Design review of a minibinder against a Spiroplasma N-acetyltransferase

The target is an N-acetyltransferase from Spiroplasma, possibly a single domain of the protein.

Target sequence: MEIRTIKEEEKAETRKIIFKAFNTNDKKDVIEHILVDNLRLLPEYDPTFDVVAIINNQIVGHAFLSTVTINDNHKLLALAPIAVQKEYQGQKIGTKLIKFLEDKATTKGYQAIFILGDPNYYSKFNYVPAINYAIKAPFEIEDKYFMVKELYLNSLSNTTGTLKYSPPFRI

Starting binder sequence: QEEFSPASASAGFSSFFNFLAYLLQQKSDGEEVDEEAEEAAIEYAESQLEEFRKAGNPDADILEALLNALKRR

Co-folded model of the target and the binder:
């Protein structure tokens, strides 16, 4: 198994990965890949954070980080899609994708990754409620679902306030 | 098992969750929201919530919280 940054010619294939990971209903529009494609068109898009898992020359997983901000701090990321093909689930591919992205983000000097997700799953990767750092989502939600991980010791020590999602979600 | 449920459900819905979060952020900031896109997002979220509940997907609670917040106007 190989994990690496996506190639330009592979970007269209991530639509299939996202679609197959979420449902078997062929009648639904694939809104998730449209969101990824919009993020890829932004000036702040960084292909370093657009990664795939490969088995037998097939893309079996995809993960992506997008930029977010708190006040003047632009060294923050949010997990966007992470998807593993159904046939390949249960092999820790999602775990390896997340850890690969964390390592890349740290190397690039980013301070933290934010996730809206299941605390039972993401706590295993040392994600904690962002309220522990006096950081809130830009809307009301139970604190346990809005999570963050510092990428290095005390990287959020001077960061408080409300997270802002980037405008790439404009359609 | 655990790789399937959290990773799969969180991944695609992390993008969609972030999109719903952005719509909610726009409303909170008093910014103009594309009503047609919002209506489509609500309809899609309601359909996915039904499937999540049937499957016992733990992300159903997050999706429901975001959906309820979006419908609260």
């Amino acid at each position: 198994m190989e994990i690496r940054t996506i190639k330009e010619e592979e970007k269209a294939e991530t639509r299939k990965i996202i679609f197959k990971a979420f449902n078997t209903n062929d009648k639904k529009d694939v809104i998730e890949h449209i969101l990824v494609d919009n993020l890829r068109l932004l000036p702040e898009y960084d292909p370093t954070f657009d990664v795939v898992a490969i088995i037998n020359n097939q893309i079996v997983g995809h993960a992506f980080l997008s930029t977010v901000t708190i006040n003047d701090n632009h060294k923050l990321l949010a997990l966007a899609p992470i998807a593993v093909q159904k046939e390949y689930q249960g092999q820790k591919i999602g775990t390896k994708l997340i850890k690969f992205l964390e390592d890349k983000a740290t190397t690039k000097g980013y301070q933290a990754i934010f996730i809206l997700g299941d605390p039972n799953y993401y706590s295993k990767f040392n994600y904690v409620p962002a309220i522990n750092y006096a950081i809130k989502a830009p809307f009301e939600i139970e604190d346990k679902y809005f999570m963050v991980k510092e990428l290095y010791l005390n990287s959020l020590s001077n960061t408080t306030g409300t997270l802002k999602y980037s405008p790439p979600f404009r359609i | 098992q655990e790789e399937f449920s959290p990773a799969s459900a969180s991944a695609g819905f992390s993008s969609f969750f972030n999109f719903l979060a952005y719509l909610l952020q726009q409303k909170s900031d008093g910014e103009e929201v594309d009503e047609e896109a919002e209506e489509a997002a609500i309809e899609y979220a309601e359909s996915q919530l039904e499937e999540f509940r049937k499957a016992g997907n733990p992300d159903a609670d997050i999706l429901e919280a975001l959906l309820n917040a979006l419908k609260r106007r």

All structures here are models, and the effects on binding are estimates that have not been tested by experiment.

Round 1 makes two edits in the binder's first helix, Phe13Glu and Ala21Leu, and the pair is computed to be unfavorable. Phe13 lies against the target's Phe22, whereas glutamate finds no stable partner. Leu21 keeps the alanine's contacts with target Phe139 and Tyr165 and also reaches Leu116, but the binder shifts and Gly12 loses its backbone hydrogen bond to target Ile82. Putting a charge in place of a hydrophobic contact is the likelier cost, though neither edit is tested alone. The starting design stays.

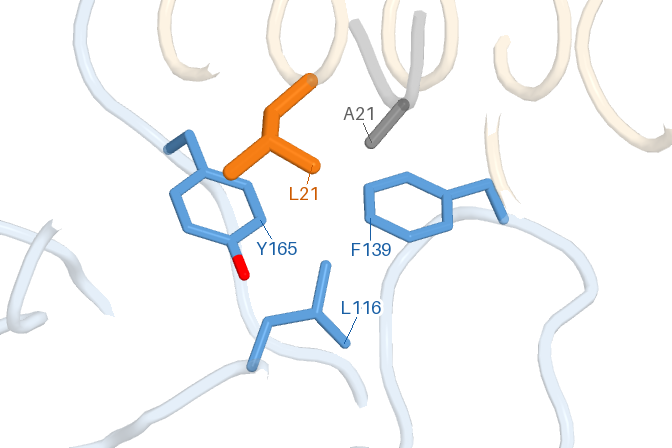
Ala21Leu beside target Leu116, Phe139 and Tyr165, with the old side chain in gray, the new one in orange and the target's residues in blue. Dashes in these pictures mark polar contacts in a single prediction; some don't hold up in repeat predictions, and the text doesn't count them.

Round 2 tries Leu66Val in the third helix. This is computed to be strongly unfavorable and is dropped. Leu66 rests on the target's loop residues Phe139 and Ile141, and with valine the model finds no reliable placement for the binder. Valine is shorter and less suited to a helix, so it may fall short of this hydrophobic patch or weaken the helix that meets it.

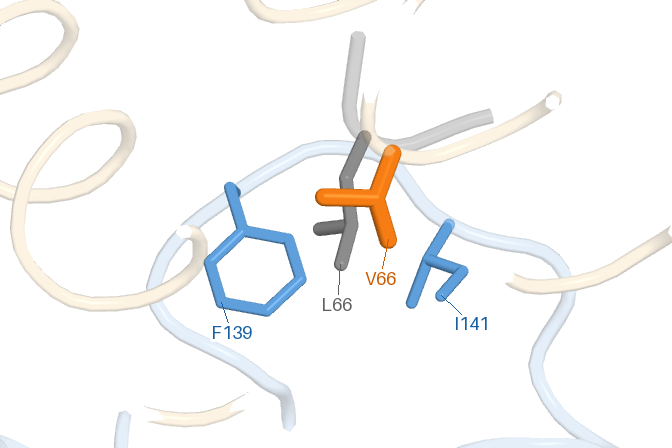
Leu66Val with target Phe139 and Ile141.

In round 3, Glu3Thr in the N-terminal loop and Ser28Arg in the first helix together leave predicted binding about the same. Threonine gives up the glutamate's contacts with target Gly90 and Lys92, while arginine, like serine, only brushes the loop around target Pro138. The salt bridge from binder Asp29 to target Lys164 also disappears, so these polar contacts seem dispensable. Neither edit is kept.

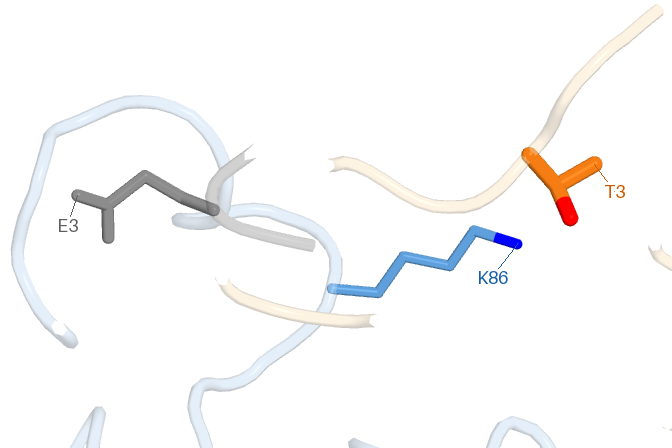
Glu3Thr near target Lys86, with the old binder laid onto the new pose.

Round 4 combines Ala11Gly, just before the first helix, with Asn18Phe within it, and the result is computed to be favorable. Asn18 hydrogen-bonds to the backbone of target Leu79 and touches Tyr165 and Phe169. Phenylalanine instead lies against target Ser66, Ala80, Tyr165 and Pro168, a largely nonpolar site that plausibly suits a ring. Gly11 loses the alanine's packing and its backbone bond to target Ile82, but binder Phe13 now makes such a bond. The credit cannot be divided, and both edits enter the best design so far.

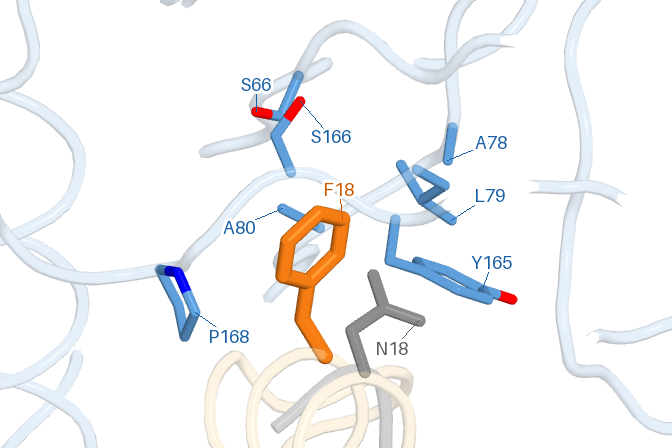
Asn18Phe among target Ser66, Leu79, Ala80, Tyr165 and Pro168.

Round 5 pairs Gln25Trp in the first helix with Ser47Gln in the second. The computed effect is highly unfavorable, and both are discarded. Gln25 fits against target Pro138, Lys164 and Tyr165 and hydrogen-bonds to the Tyr165 backbone, while Ser47 has no lasting contact with the target. The variant has no dependable pose to inspect, but a bulky tryptophan may be unable to reproduce the glutamine's fit.

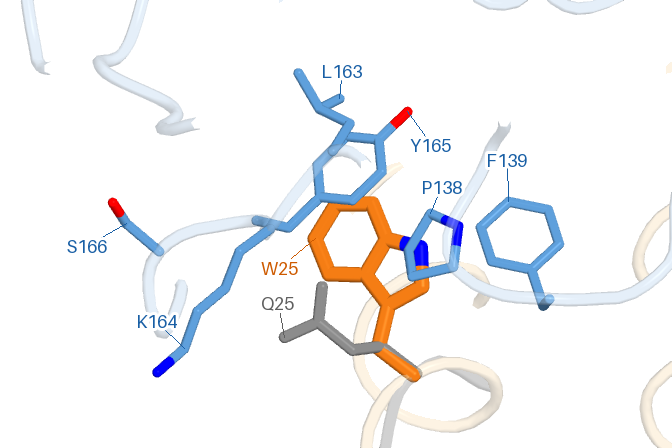
Gln25Trp near target Pro138, Lys164 and Tyr165, with the variant laid onto the earlier design's pose.

Round 6 brings Pro6Ala in the N-terminal loop and Ser15Gly in the first helix, a combination computed to be unfavorable. Pro6 touches target Tyr121 and Tyr122, and alanine retains only Tyr121. Ser15 hydrogen-bonds to the backbone of target Glu32, while glycine merely grazes that area. Both edits also make the backbone more flexible, which may add to the cost of the lost contacts. The round 4 design remains the best so far.

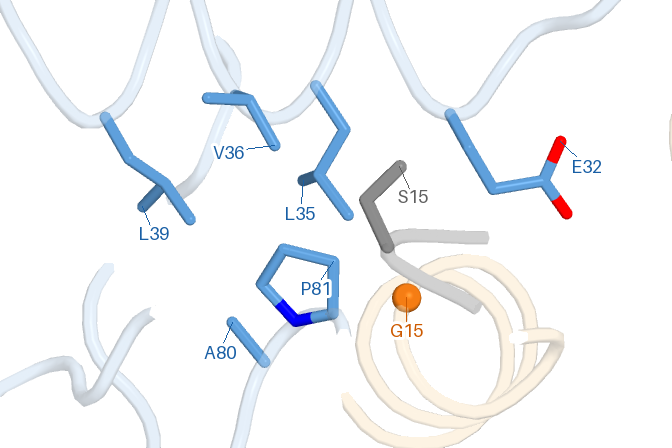
Ser15Gly near target Glu32, Leu35, Ala80 and Pro81.

Round 7 edits neighbors in the first helix, Ala21Val and Tyr22Arg. They are computed to be very unfavorable and are not retained. Tyr22 covers the target's loop from Tyr165 to Phe169, but arginine leaves that surface and ends up beside target Arg170, another positive charge. Val21 keeps target Phe139 and loses Tyr165, and the binder moves. Lost packing and charge repulsion offer a reasonable explanation, although the valine may contribute.

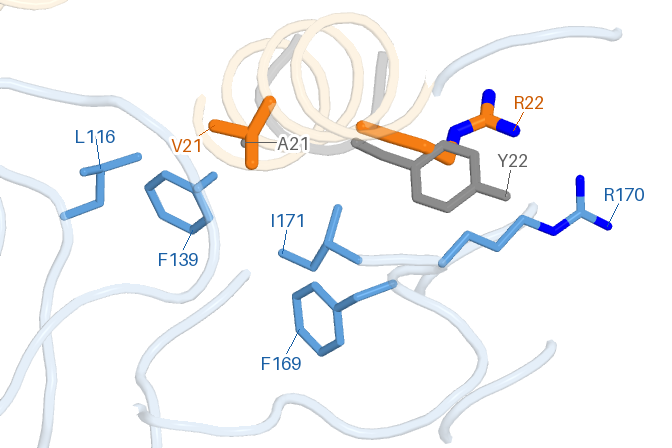
Tyr22Arg and Ala21Val with target Leu116, Phe139, Phe169 and Arg170, the old binder laid onto the new pose.

Round 8 introduces Ser15Phe and Ser28Ile, both in the first helix, and the computed outcome is strongly unfavorable. In the best design so far, these serines hydrogen-bond to the target backbone at Glu32 and Pro138, respectively. Neither new side chain can do that, and the binder no longer settles into a credible pose. Since position 28 accepts arginine in round 3, crowding at position 15 is the stronger suspicion. Both serines stay.

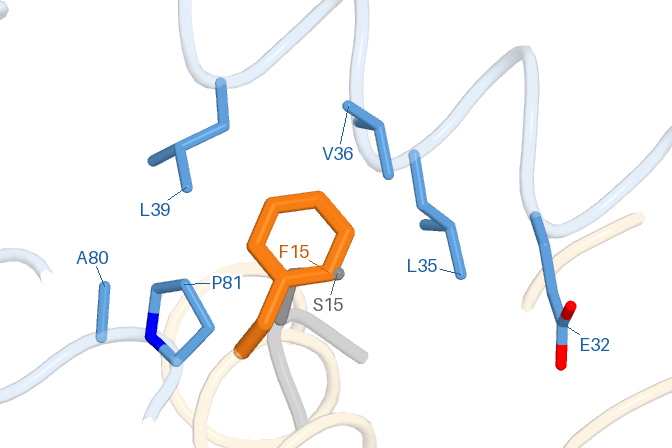
Ser15Phe near target Glu32, Leu35, Val36 and Pro81.

Round 9 makes Tyr22Leu in the first helix and Ile62Phe in the third. Together they are computed to be favorable, and both are carried forward. Leucine keeps the tyrosine's contacts with target Tyr165, Pro167 and Pro168 while releasing Ser166 and Phe169. Phe62 meets the same target residues as isoleucine, Leu116, Gly117 and Tyr145, perhaps covering them more fully. The pose also shifts, with binder Ser14 now hydrogen-bonding to the backbone of target Ile82, so the gain cannot be assigned to either side chain.

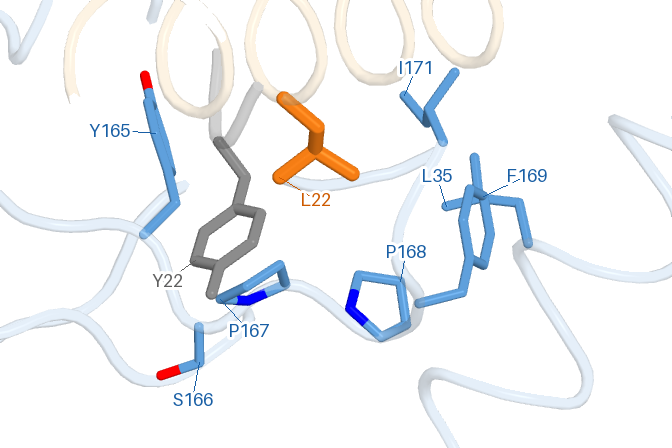
Tyr22Leu beside the target loop containing Tyr165, Pro167 and Pro168.

Round 10 tests Phe13Met and Ser28Glu in the first helix, and the pair is computed to be neutral. Methionine preserves the contact with target Phe22, suggesting that a hydrophobic side chain suffices there without a ring. Glu28 adds target Pro138 to the serine's contact with Phe139, to no evident benefit. The round 9 design stands.

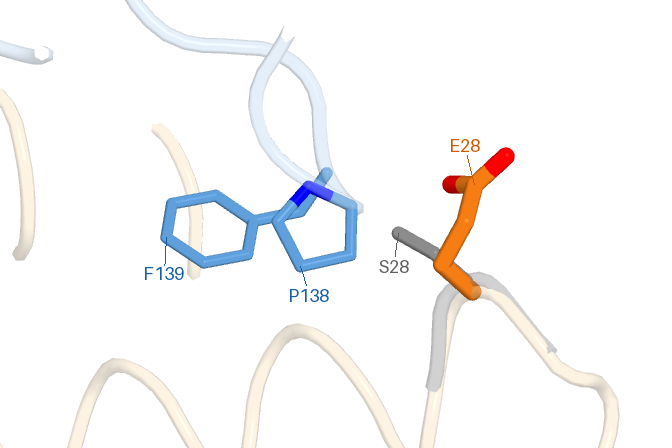
Ser28Glu with target Pro138 and Phe139.

Round 11 changes only the N-terminal loop, with Ser10Glu, and predicted binding hardly moves. Serine has no consistent partner, whereas Glu10 pairs its backbone with target Val84 and hydrogen-bonds to the backbone of Gly90, Lys92 and Ile93. Meanwhile binder Phe4 loses target Tyr121, and binder Arg72 loses its bond to the target's Glu140 backbone. Those losses, or the cost of stripping water from a carboxylate, may cancel the gains. The edit is left out.

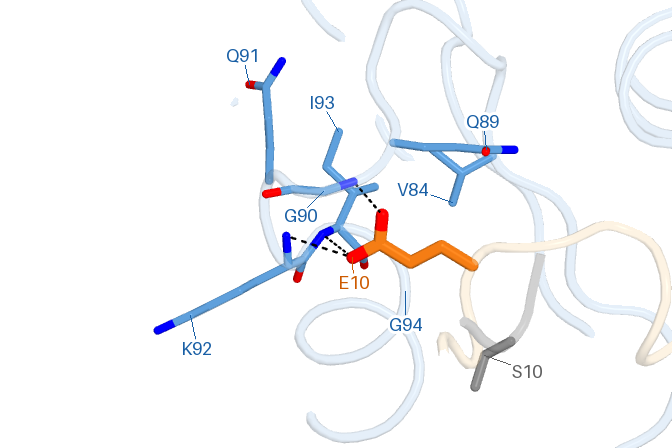
Ser10Glu with target Val84 and the stretch from Gln89 to Gly94.

Round 12 tries Ala21Ile in the first helix, which is computed to be favorable and joins the best design so far. Ala21 at this stage touches only target Phe139, while isoleucine spans Leu116, Phe139 and Tyr165. Better filling of this hydrophobic site probably explains the gain. Leucine reaches the same residues in round 1 and valine only Phe139 in round 7, but each comes with a second edit on an earlier design, so those losses do not show that isoleucine alone can serve.

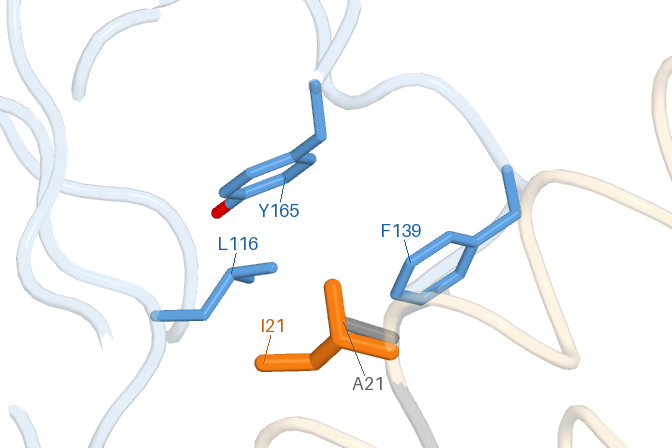
Ala21Ile with target Leu116, Phe139 and Tyr165.

Round 13 applies Gly12Leu at the start of the first helix and Ala40Glu in the second. The computed effect is negligible, and neither is adopted. Gly12 only skims target Ile18, Ala21 and Phe22, and leucine lies against target Lys28 instead. Glu40 comes into faint contact with target Lys27, where alanine has no regular partner. These contacts appear too peripheral to matter.

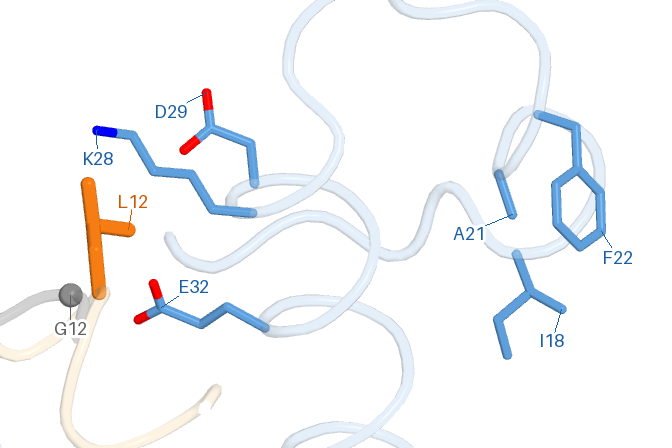
Gly12Leu near target Ile18, Ala21, Phe22 and Lys28.

In round 14, Ser15Phe in the first helix and Phe62Gln in the third are computed to be severely unfavorable and are set aside. Ser15 sits lightly against target Ile18, Leu35 and Pro81, and Phe62 covers Leu116, Gly117 and Tyr145. No trustworthy pose emerges for the variant. This echoes round 8 and supports the idea that position 15 has little room, but a polar glutamine on the hydrophobic patch at position 62 could also be responsible.

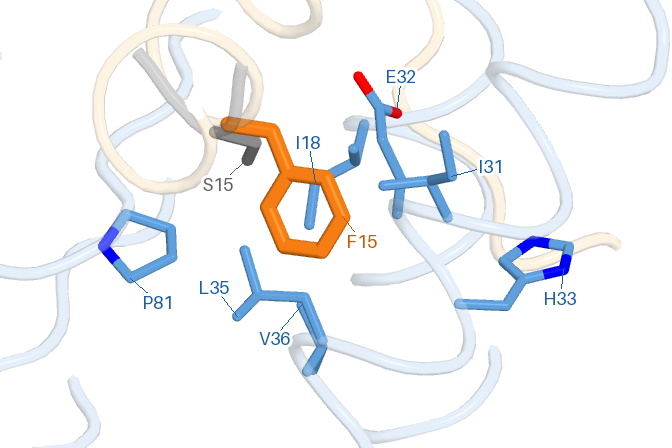
Ser15Phe near target Ile18, Glu32, Leu35 and Pro81, with the variant laid onto the earlier design's pose.

Round 15 makes the single edit Leu24Ile in the first helix. It is computed to be strongly unfavorable, so leucine stays. Leu24 leans on target Phe139, but isoleucine holds no stable contact. The binder shifts, and its Ser28 loses the hydrogen bond to the target's Pro138 backbone. The two side chains are isomers, which points to shape: branching next to the backbone may spoil the fit to Phe139.

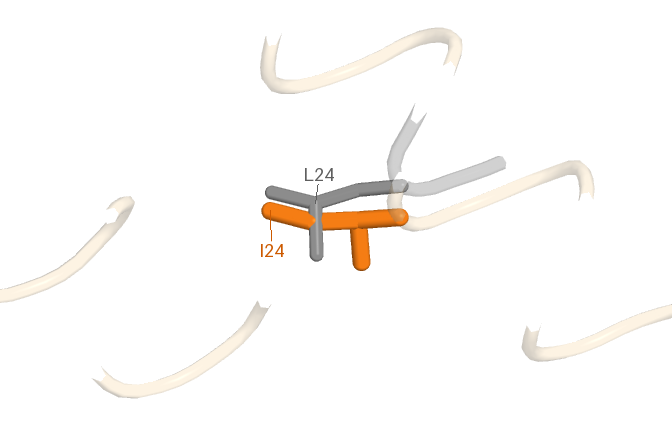
Leu24Ile with the old binder laid onto the new pose and no target residue close enough to be drawn.

Round 16 takes Ala40Glu on its own, and it makes no appreciable computed difference. Where alanine stays clear of the target, glutamate just grazes target Lys28 without forming a salt bridge. As in round 13, this second-helix position seems to contribute little, and the edit is not kept.

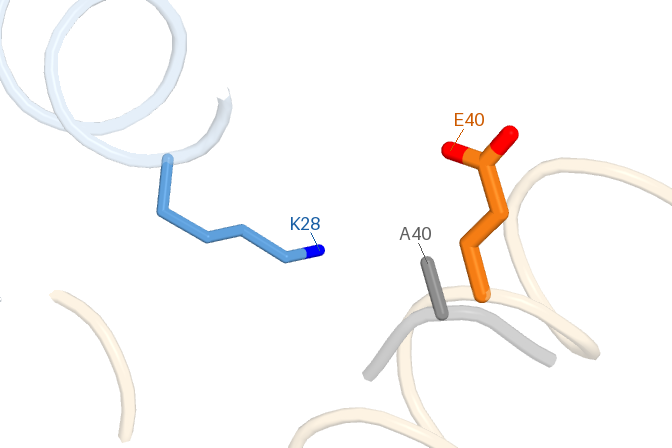
Ala40Glu near target Lys28.

Round 17 combines Phe18Tyr and Phe19Leu in the first helix, and they are computed to be about neutral. Tyr18 keeps the phenylalanine's contacts with target Leu35, Leu39, Ala80 and Tyr165, losing Pro81 and gaining a hydrogen bond to Ser66. Leu19 meets target Ile31, Phe169 and Ile171 just as phenylalanine does. The hydrophobic packing largely survives, which may be why little changes. Neither edit is taken up.

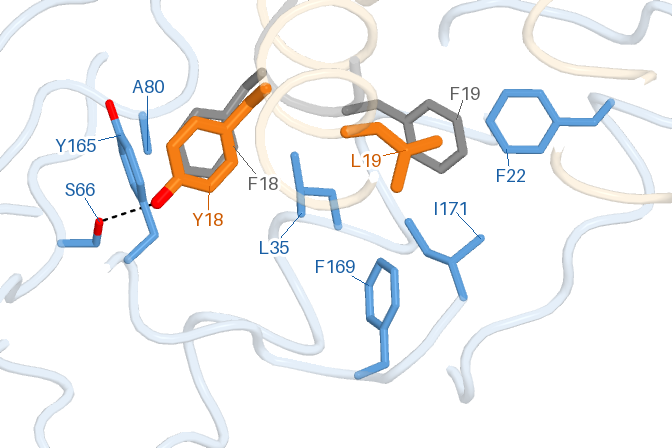
Phe18Tyr and Phe19Leu with target Leu35, Ser66, Ala80, Tyr165, Phe169 and Ile171.

The best design overall is the one from round 12, carrying Ala11Gly, Asn18Phe, Ala21Ile, Tyr22Leu and Ile62Phe. Its interface is modeled with confidence, and its predicted binding is far more favorable than the starting design's.

Final binder sequence: QEEFSPASASGGFSSFFFFLILLLQQKSDGEEVDEEAEEAAIEYAESQLEEFRKAGNPDADFLEALLNALKRR

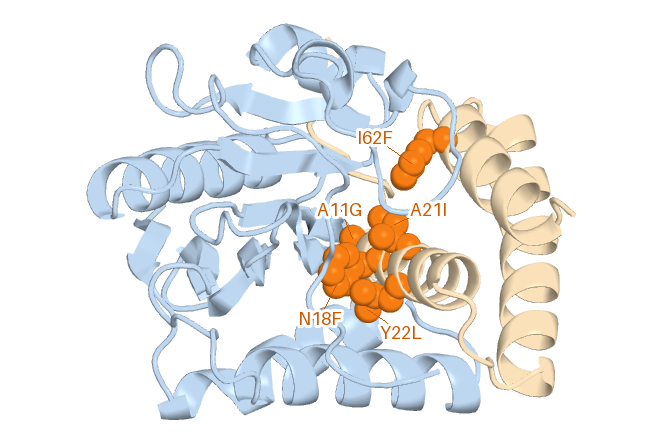
The whole final complex, with the target in pale blue, the binder in pale orange and the side chains that differ from the start as orange spheres.

For this target, the predictions favor a hydrophobic face on the binder's first helix, supported by the third helix. Binder position 18 suits an aromatic ring among target Leu35, Leu39, Ala80 and Tyr165, and position 19 accepts phenylalanine or leucine against Ile31, Phe169 and Ile171. Isoleucine at 21, bridging target Leu116, Phe139 and Tyr165, is the only gain traced to a single edit. Leucine at 22 and phenylalanine at 62 are favored as a pair, the former on target Pro167 and Pro168 and the latter on Leu116, Gly117 and Tyr145. Binder positions 24 and 66 both call for leucine against target Phe139, since isoleucine at 24 and valine at 66 each carry a large predicted penalty.

On the less certain evidence of paired edits, the predictions also favor a small serine at binder position 15, glutamine at 25 for its bond to the target's Tyr165 backbone, and a hydrophobic residue at 13. They argue against phenylalanine or glycine at 15, tryptophan at 25, a polar residue at 62 and a positive charge at 22, near target Arg170. The charged side chains tried at binder positions 10, 28 and 40 are tolerated but bring no predicted gain.